# Fitting a nanobody to a charged sheet, a helix and a loop

Charged side chains are comfortable in water, and a binder that covers them has to offer something in return. This site, on a regulator of ribonuclease activity B domain-containing protein from Pseudoduganella rivuli, posed that problem in a small space: acidic strands surrounding a phenylalanine, flanked by a helix and a lysine-bearing loop.

Target sequence: MRKASLPMFNKFIIGCVLAATTLLANAQSPALAQDAQVIESLRKNGSDFTKHHRVDYFFVMPSEASAKAIAAELAAAGFAVQQIGVPPKQKTWEVHVQRLQLVQVDDMQATTIAFTTLAKKYGGDYDGWGAPAAK

Starting nanobody: QVKLEESGGGLVQAGGSLRLSCAASGSINSPNIRGWFRQAPGKEREFVADISASGKYTYYADSVKGRFTIYRDNYKNTVYLQMNSLKPEDTAVYYCNAYDRATGQNYWGQGTQVTVSS

The predicted pose of the binder on its target:
């Protein structure tokens, strides 16, 4: 529901980033192409895009403090924090958040831009999203 | 299901170089961490290197740090291990790995043999 991205604007920064998405699309084409690839993979696995998907989002942060800060902002925006930790054999912090939502390519691409910006605000990186197929 | 296919192993003299490749096909429910492990005869499989989904974050076992470089090409869905300054102690079967962070599931390739002669 692309027009309904605006109802989430105050709780989720998608609305502002959608305007910036048009201006930044060429600079982020590889990441945006990857969003389309994940959606195509869901389609091939039989996903029903009229249903909500349990979407997992991943951030890589330089410190515990930055990981907790971005997790708090995401929690305030309605994402369920699943884990804040350092994965085995790694030195950086990972934030794993989840939300039950509809999945449409335009919305996920806008989210990639918004979450890339959000991660950089705290000195980290957005590391993508995935979901099990919804049937 | 994810299928991982390694290539690039072989026989090389000490001091030489090899590049391993691991192409992935199929789907994983999350952006995955990719890695390389190795197993010498009679030893346990040991961690060599891994790389984040974006390719920006890499980690190495102390024994290979400075000699090995992991990188990925997400358009080709392929991870590489550039191995320089090879030593006989690097002789092992090298396995690529993909780790689904949402489910905790690991996927493994068939392995590729690297033999470093002294």
């Amino acid at each position: 529901m692309r027009k309904a991205s605006l109802p989430m604007f105050n709780k989720f920064i998608i609305g502002c980033v959608l305007a910036a998405t048009t201006l930044l699309a060429n600079a982020q084409s590889p990441a945006l192409a990857q969003d389309a690839q994940v959606i195509e993979s869901l389609r091939k696995n039989g996903s029903d895009f009229t249903k909500h998907h349990r979407v997992d989002y991943f951030f890589v942060m330089p410190s515990e403090a930055s990981a907790k800060a971005i997790a708090a902002e995401l929690a305030a925006a309605g994402f369920a924090v699943q884990q804040i930790g350092v994965p085995p054999k790694q030195k950086t912090w990972e934030v794993h958040v989840q939300r039950l939502q509809l999945v449409q390519v335009d919305d996920m691409q806008a989210t990639t831009i918004a979450f890339t910006t959000l991660a950089k605000k705290y000195g980290g990186d957005y590391d993508g999203w995935g979901a099990p197929a919804a049937k | 299901q994810v299928k991982l296919e390694e290539s690039g192993g072989g026989l090389v003299q000490a001091g030489g170089s090899l590049r391993l490749s691991c192409a992935a096909s199929g789907s994983i429910n999350s952006p995955n961490i990719r890695g390389w492990f190795r197993q010498a005869p009679g030893k346990e499989r040991e961690f060599v290197a891994d790389i984040s989904a974006s390719g920006k974050y890499t980690y190495y076992a102390d024994s290979v740090k400075g000699r090995f470089t992991i990188y990925r090409d997400n358009y080709k869905n392929t991870v590489y291990l550039q191995m320089n300054s090879l030593k006989p102690e690097d002789t092992a079967v090298y396995y690529c790995n993909a780790y689904d962070r949402a489910t905790g599931q690991n996927y493994w390739g068939q392995g590729t043999q690297v033999t470093v002669s002294s």

All structures and outcomes here were computed, and none was tested at the bench. Numbering runs sequentially along each chain, without an antibody scheme. Each mutant carried one change to the template, meaning the best design up to that point.

## CDR2 and CDR3 across the strands

Y59R replaced a CDR2 tyrosine that lay against the target's Lys89, Gln90 and Lys91 and hydrogen-bonded to Thr92. When it was introduced into the template, predicted binding weakened. The mutant had no reliable placement on the target, perhaps because it brought a positive charge toward those lysines.

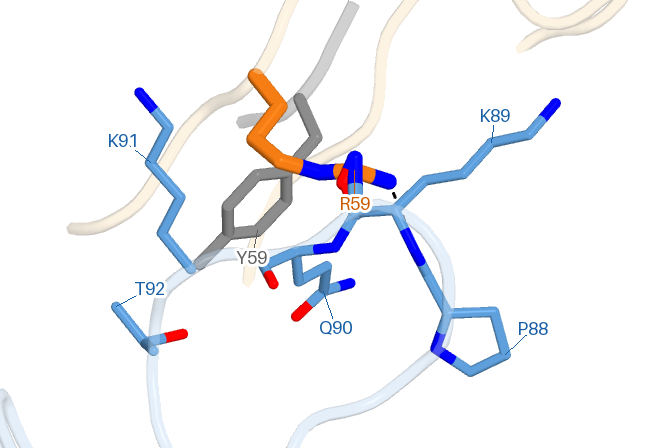
Y59R beside target Lys89 to Thr92, with the old side chain gray, the new one orange and the target's residues blue. Dashes in these pictures mark polar contacts in a single prediction; the text follows the consensus of the predictions, so the two can differ.

A102T enlarged a CDR3 alanine that rested on the target's Asp56. What it produced was weaker predicted binding. Again the complex could not be modelled with confidence, and a branched side chain may simply have been too bulky here.

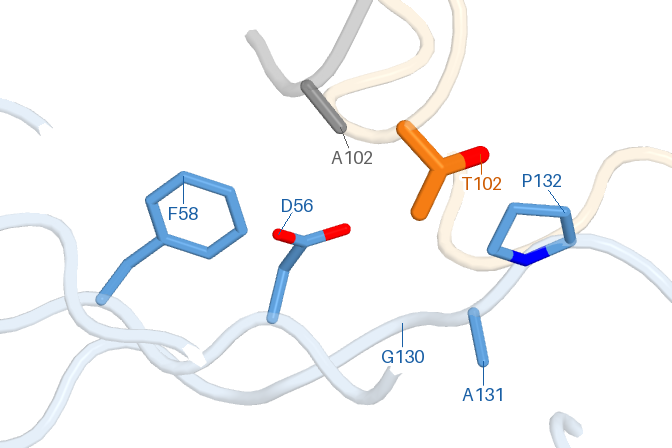
A102T near target Asp56, Phe58 and Gly130.

S54R changed a CDR2 serine that hydrogen-bonded to the target's Asp127 through both side chain and backbone. The mutant gained predicted affinity and became the template. Arginine kept the backbone bond, lay along target Ala31, Tyr126 and Asp127, and reached the helix to hydrogen-bond with Gln34 and form a salt bridge with Asp35. A long, positive side chain seemed to suit this acidic stretch.

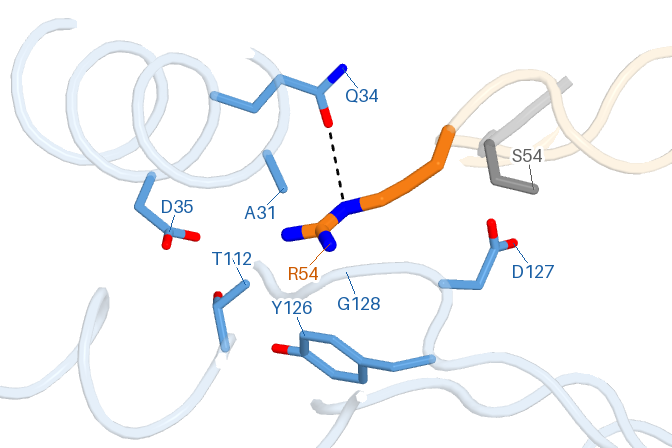
S54R among target Ala31, Gln34, Asp35, Tyr126 and Asp127.

## CDR2 between the loop and the helix

D50Y removed a binder aspartate that hydrogen-bonded to the target's Gln90. The mutant's predicted affinity decreased. Tyrosine found no lasting partner, and the binder's Asn74 lost its contact with target Gln34. The stiff ring apparently offered nothing to replace the polar link.

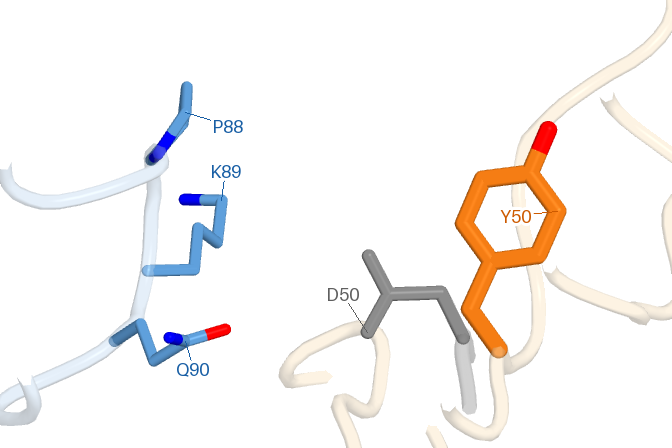
D50Y beside target Pro88, Lys89 and Gln90.

Y59G stripped away the binder's tyrosine side chain, which in this template leaned on target Lys91. Predicted binding was essentially unchanged, so the template stayed. Glycine made no consistent contact, while small gains and losses appeared elsewhere. The ring looked dispensable, suggesting that the trouble with Y59R lay in what arginine added.

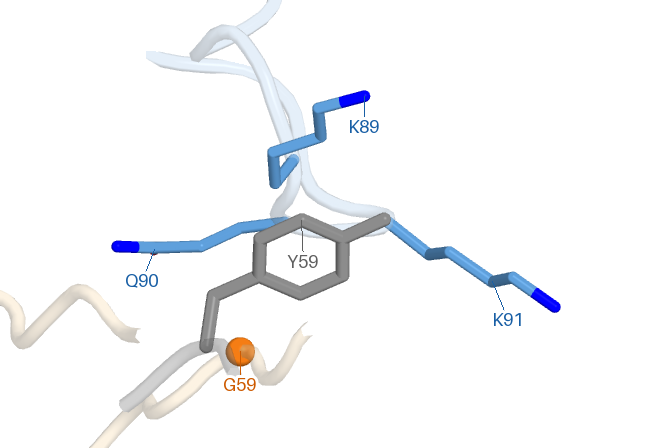
Y59G next to target Lys89, Gln90 and Lys91.

A53S added a hydroxyl to a binder alanine whose backbone hydrogen-bonded to the target's Asp127. The result was weaker predicted binding. Serine bonded to both the backbone and the side chain of that aspartate, so the contacts do not explain the loss.

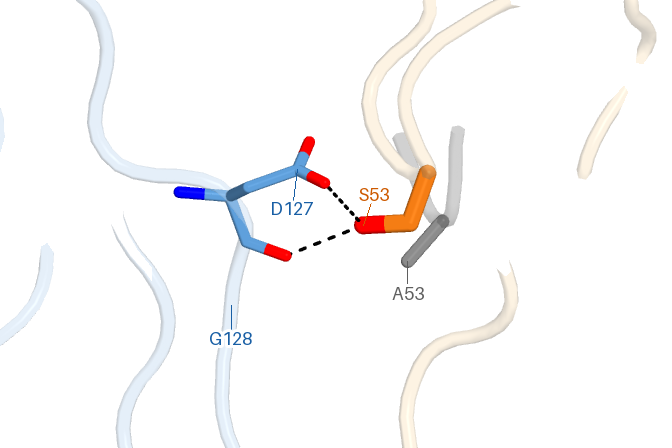
A53S near target Asp127 and Gly128.

R54K exchanged the binder's arginine, with its links to target Gln34, Asp35 and Asp127, for lysine. The mutant kept its predicted affinity, and arginine stayed in the template. Lysine retained only the packing and backbone bond at Asp127. Length and positive charge may therefore have mattered more than arginine's particular bonds to the helix.

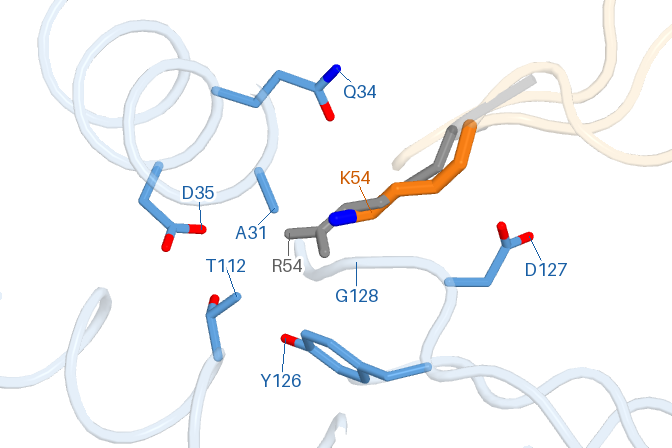
R54K among target Gln34, Asp35, Tyr126 and Asp127.

## CDR1 along the helix and sheet

S27H replaced a CDR1 serine that only grazed the target's Asn45. Predicted affinity increased greatly, and the change was carried forward. Histidine settled against target Ser41, Leu42 and Asn45, hydrogen-bonding to Ser41 and to the backbone of Ala131. A polar ring probably bridged the helix and the neighboring loop in a way serine was too short to do.

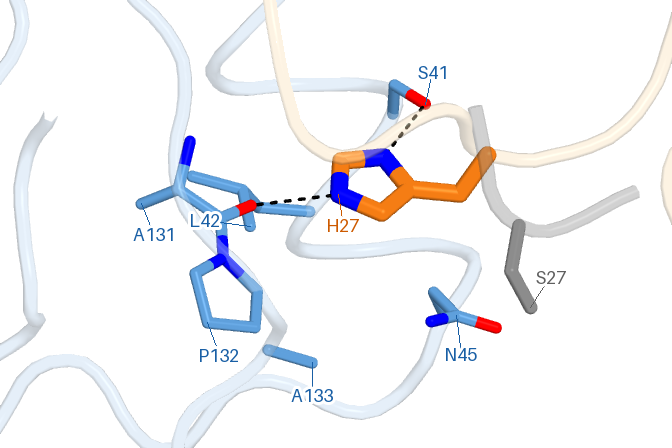
S27H beside target Ser41, Leu42, Asn45 and Ala131.

P31N changed a binder proline that sat on the target's Phe58, Gly128 and Trp129. When it entered the template, predicted binding was sharply weakened. Asparagine made no stable contact, the binder's Asn29 let go of target Ala131 and Pro132, and His27 stopped packing against Ser41. In this template, proline may have been helping to hold CDR1 against the surface.

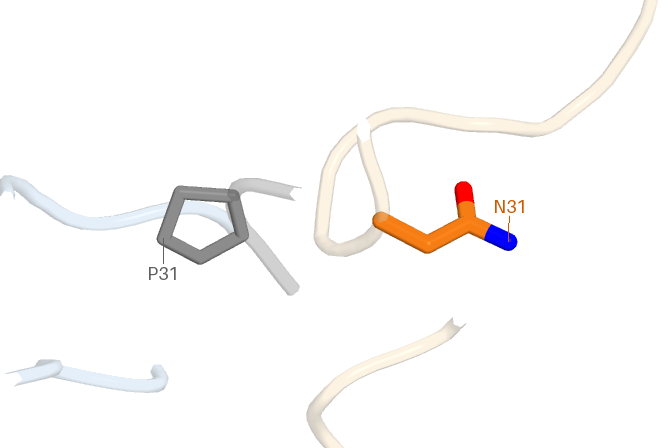
P31N, with the old binder laid onto the new pose.

## CDR2 at the acidic strand

Y57S shortened a binder tyrosine that covered target Val60, Thr92 and Asp125 and hydrogen-bonded to the aspartate. Predicted binding was about the same, and the template was retained. Serine merely brushed Val60 and Thr92, and the binder's Lys56 lost its salt bridge to Asp125. New bonds from binder Ser52 and Ala53 to target Asp127 may have compensated.

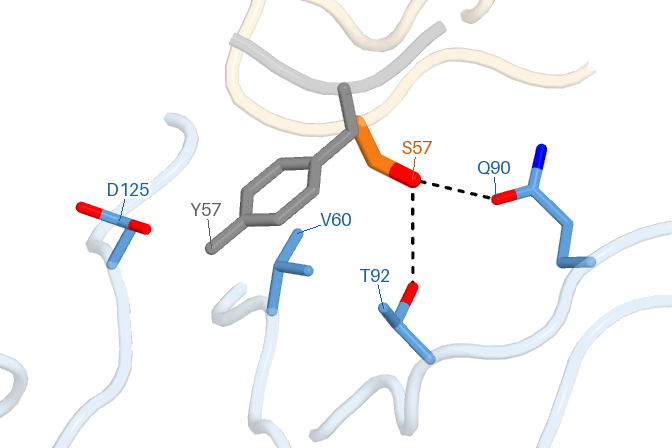
Y57S near target Val60, Thr92 and Asp125.

R54S restored the binder's original serine in place of the arginine spanning target Gln34, Asp35 and Asp127. The mutant lost a great deal of predicted affinity, and its position on the target became uncertain. Even with His27 present, the binder seemed to rely on a long, positive residue here.

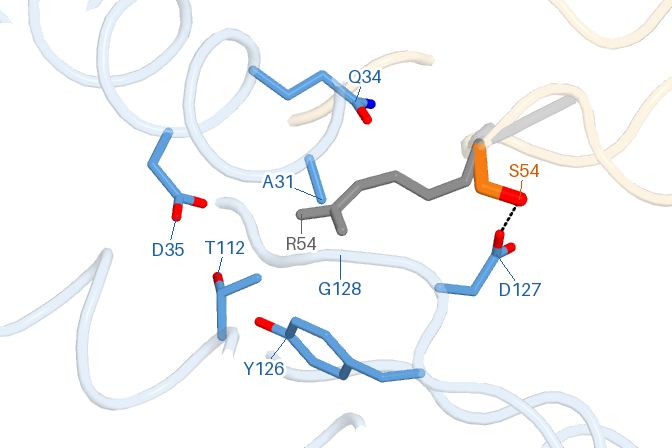
R54S among target Ala31, Gln34, Asp35 and Asp127.

A53R put arginine in place of a binder alanine that now made only glancing contact with target Gln34 and Asp127. Predicted affinity fell steeply. Arginine lay on target Phe58 and formed salt bridges with Glu94 and Asp127, but the binder shifted and His27 lost its hold on Ser41 and Leu42. Since serine had also done worse, this position probably had little room to spare.

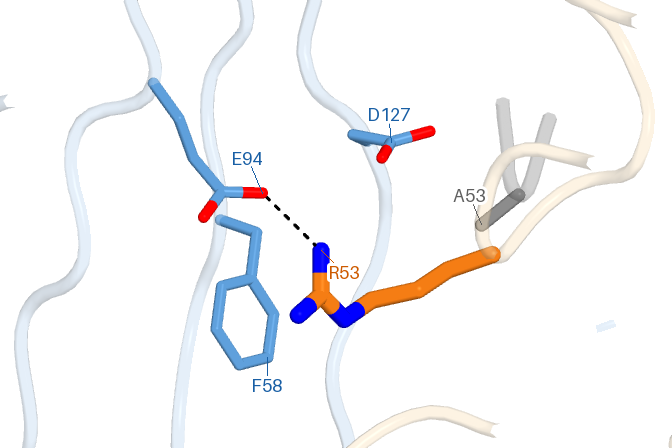
A53R beside target Phe58, Glu94 and Asp127.

## From the lysine loop to the central phenylalanine

D50K reversed the charge of the binder aspartate bonded to target Gln90. With this change, predicted binding improved, and the mutant became the template. Lysine kept a bond to Gln90, lay along Lys89 and Gln90, and reached the backbone of Pro88, while the binder's Tyr59 regained its bond to target Thr92. Despite the target's nearby lysines, a flexible donor that could reach a backbone carbonyl seemed to fit better than aspartate or tyrosine.

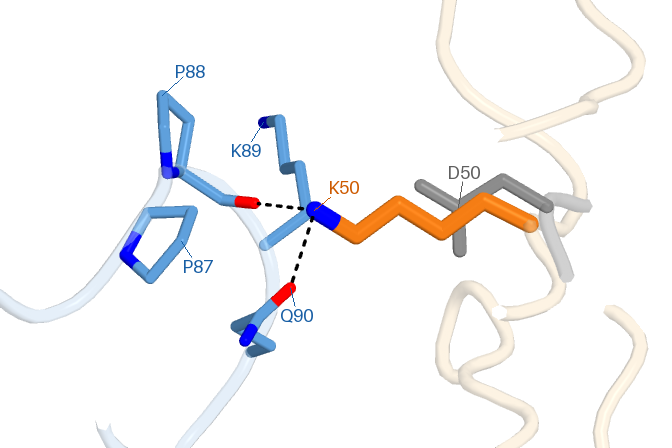
D50K along target Pro87, Pro88, Lys89 and Gln90.

R101P removed a CDR3 arginine that rested on target Phe58 and formed salt bridges with Glu94 and Asp127. It produced far weaker predicted binding, with no dependable model of the complex. Losing the charge pairing was a likely cause, though proline could also have distorted CDR3.

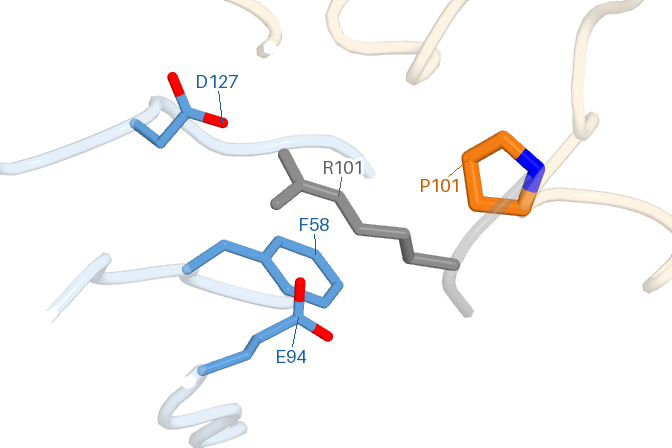
R101P laid onto the earlier design's pose, near target Phe58, Glu94 and Asp127.

P31N was tried again, now alongside Lys50, with the binder's proline still on target Phe58, Gly128 and Trp129. The mutant gained predicted affinity and was adopted as the template. Asparagine packed against Phe58 and Gly130 and hydrogen-bonded to the Gly130 backbone. CDR1 rearranged: His27 left target Ser41 and Leu42, Ile28 bonded to Ser41 through its backbone, and Asn29 met Val38 and Gly130. Lys50 was the only difference from the earlier attempt, so its hold on the target's loop may have let CDR1 resettle without proline.

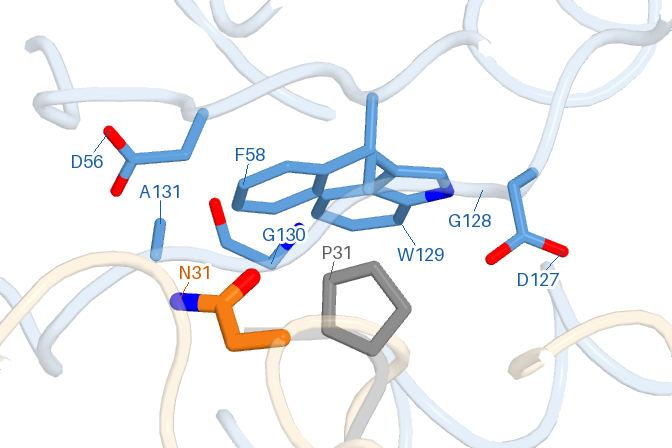
P31N among target Phe58, Gly128, Trp129 and Gly130.

R54S was also repeated, removing the binder arginine that contacted target Ala31, Gln34, Asp35, Asp127 and Gly128. Predicted affinity decreased, though less severely than before. Serine hydrogen-bonded to Asp127 as it had at the start but did not reach the helix, which again pointed to a preference for length and positive charge.

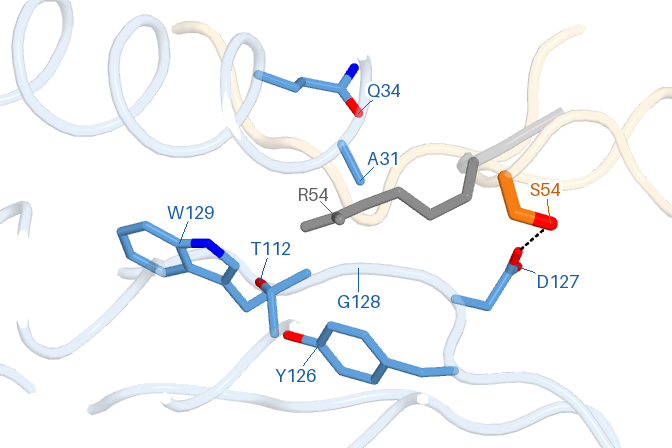
R54S near target Ala31, Gln34, Asp127 and Gly128.

## The whole interface

The best design combined S27H, P31N, D50K and S54R. It was predicted to bind far better than the starting nanobody, with a confidently modelled interface.

Final sequence: QVKLEESGGGLVQAGGSLRLSCAASGHINSNNIRGWFRQAPGKEREFVAKISARGKYTYYADSVKGRFTIYRDNYKNTVYLQMNSLKPEDTAVYYCNAYDRATGQNYWGQGTQVTVSS

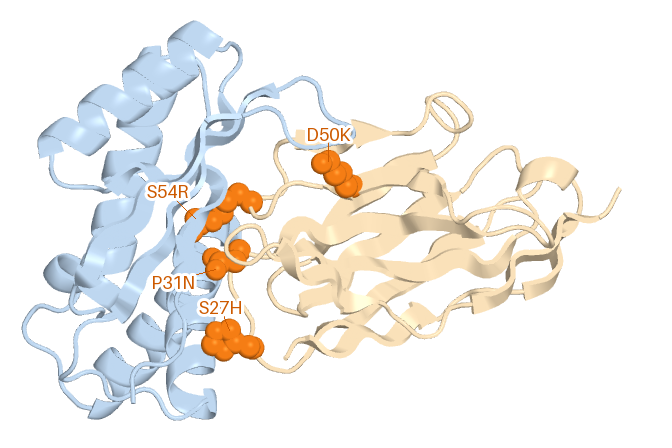
The whole final complex, with the target pale blue, the binder pale orange and the side chains that differ from the start as orange spheres.

The predictions favor a binder that meets the target's acidic residues with well-placed positive charges: arginine at binder position 101 for Glu94 and Asp127, and arginine or lysine at 54, between Asp127 and the helix. They also favor lysine at binder position 50 against the target's Pro88 to Gln90 loop, and histidine at 27 beside target Asn45. Binder position 31 covers target Phe58, where asparagine beat proline only once Lys50 was present.

The binder's tyrosines at 57 and 59 could each be trimmed at little predicted cost, while 53 and 102 did best as alanine. The predictions argue against enlarging those alanines, and against tyrosine at 50, serine at 54, arginine at 59 and proline at 101. Even on this acidic surface, extra salt bridges were no help when they came with a shift of the whole binder.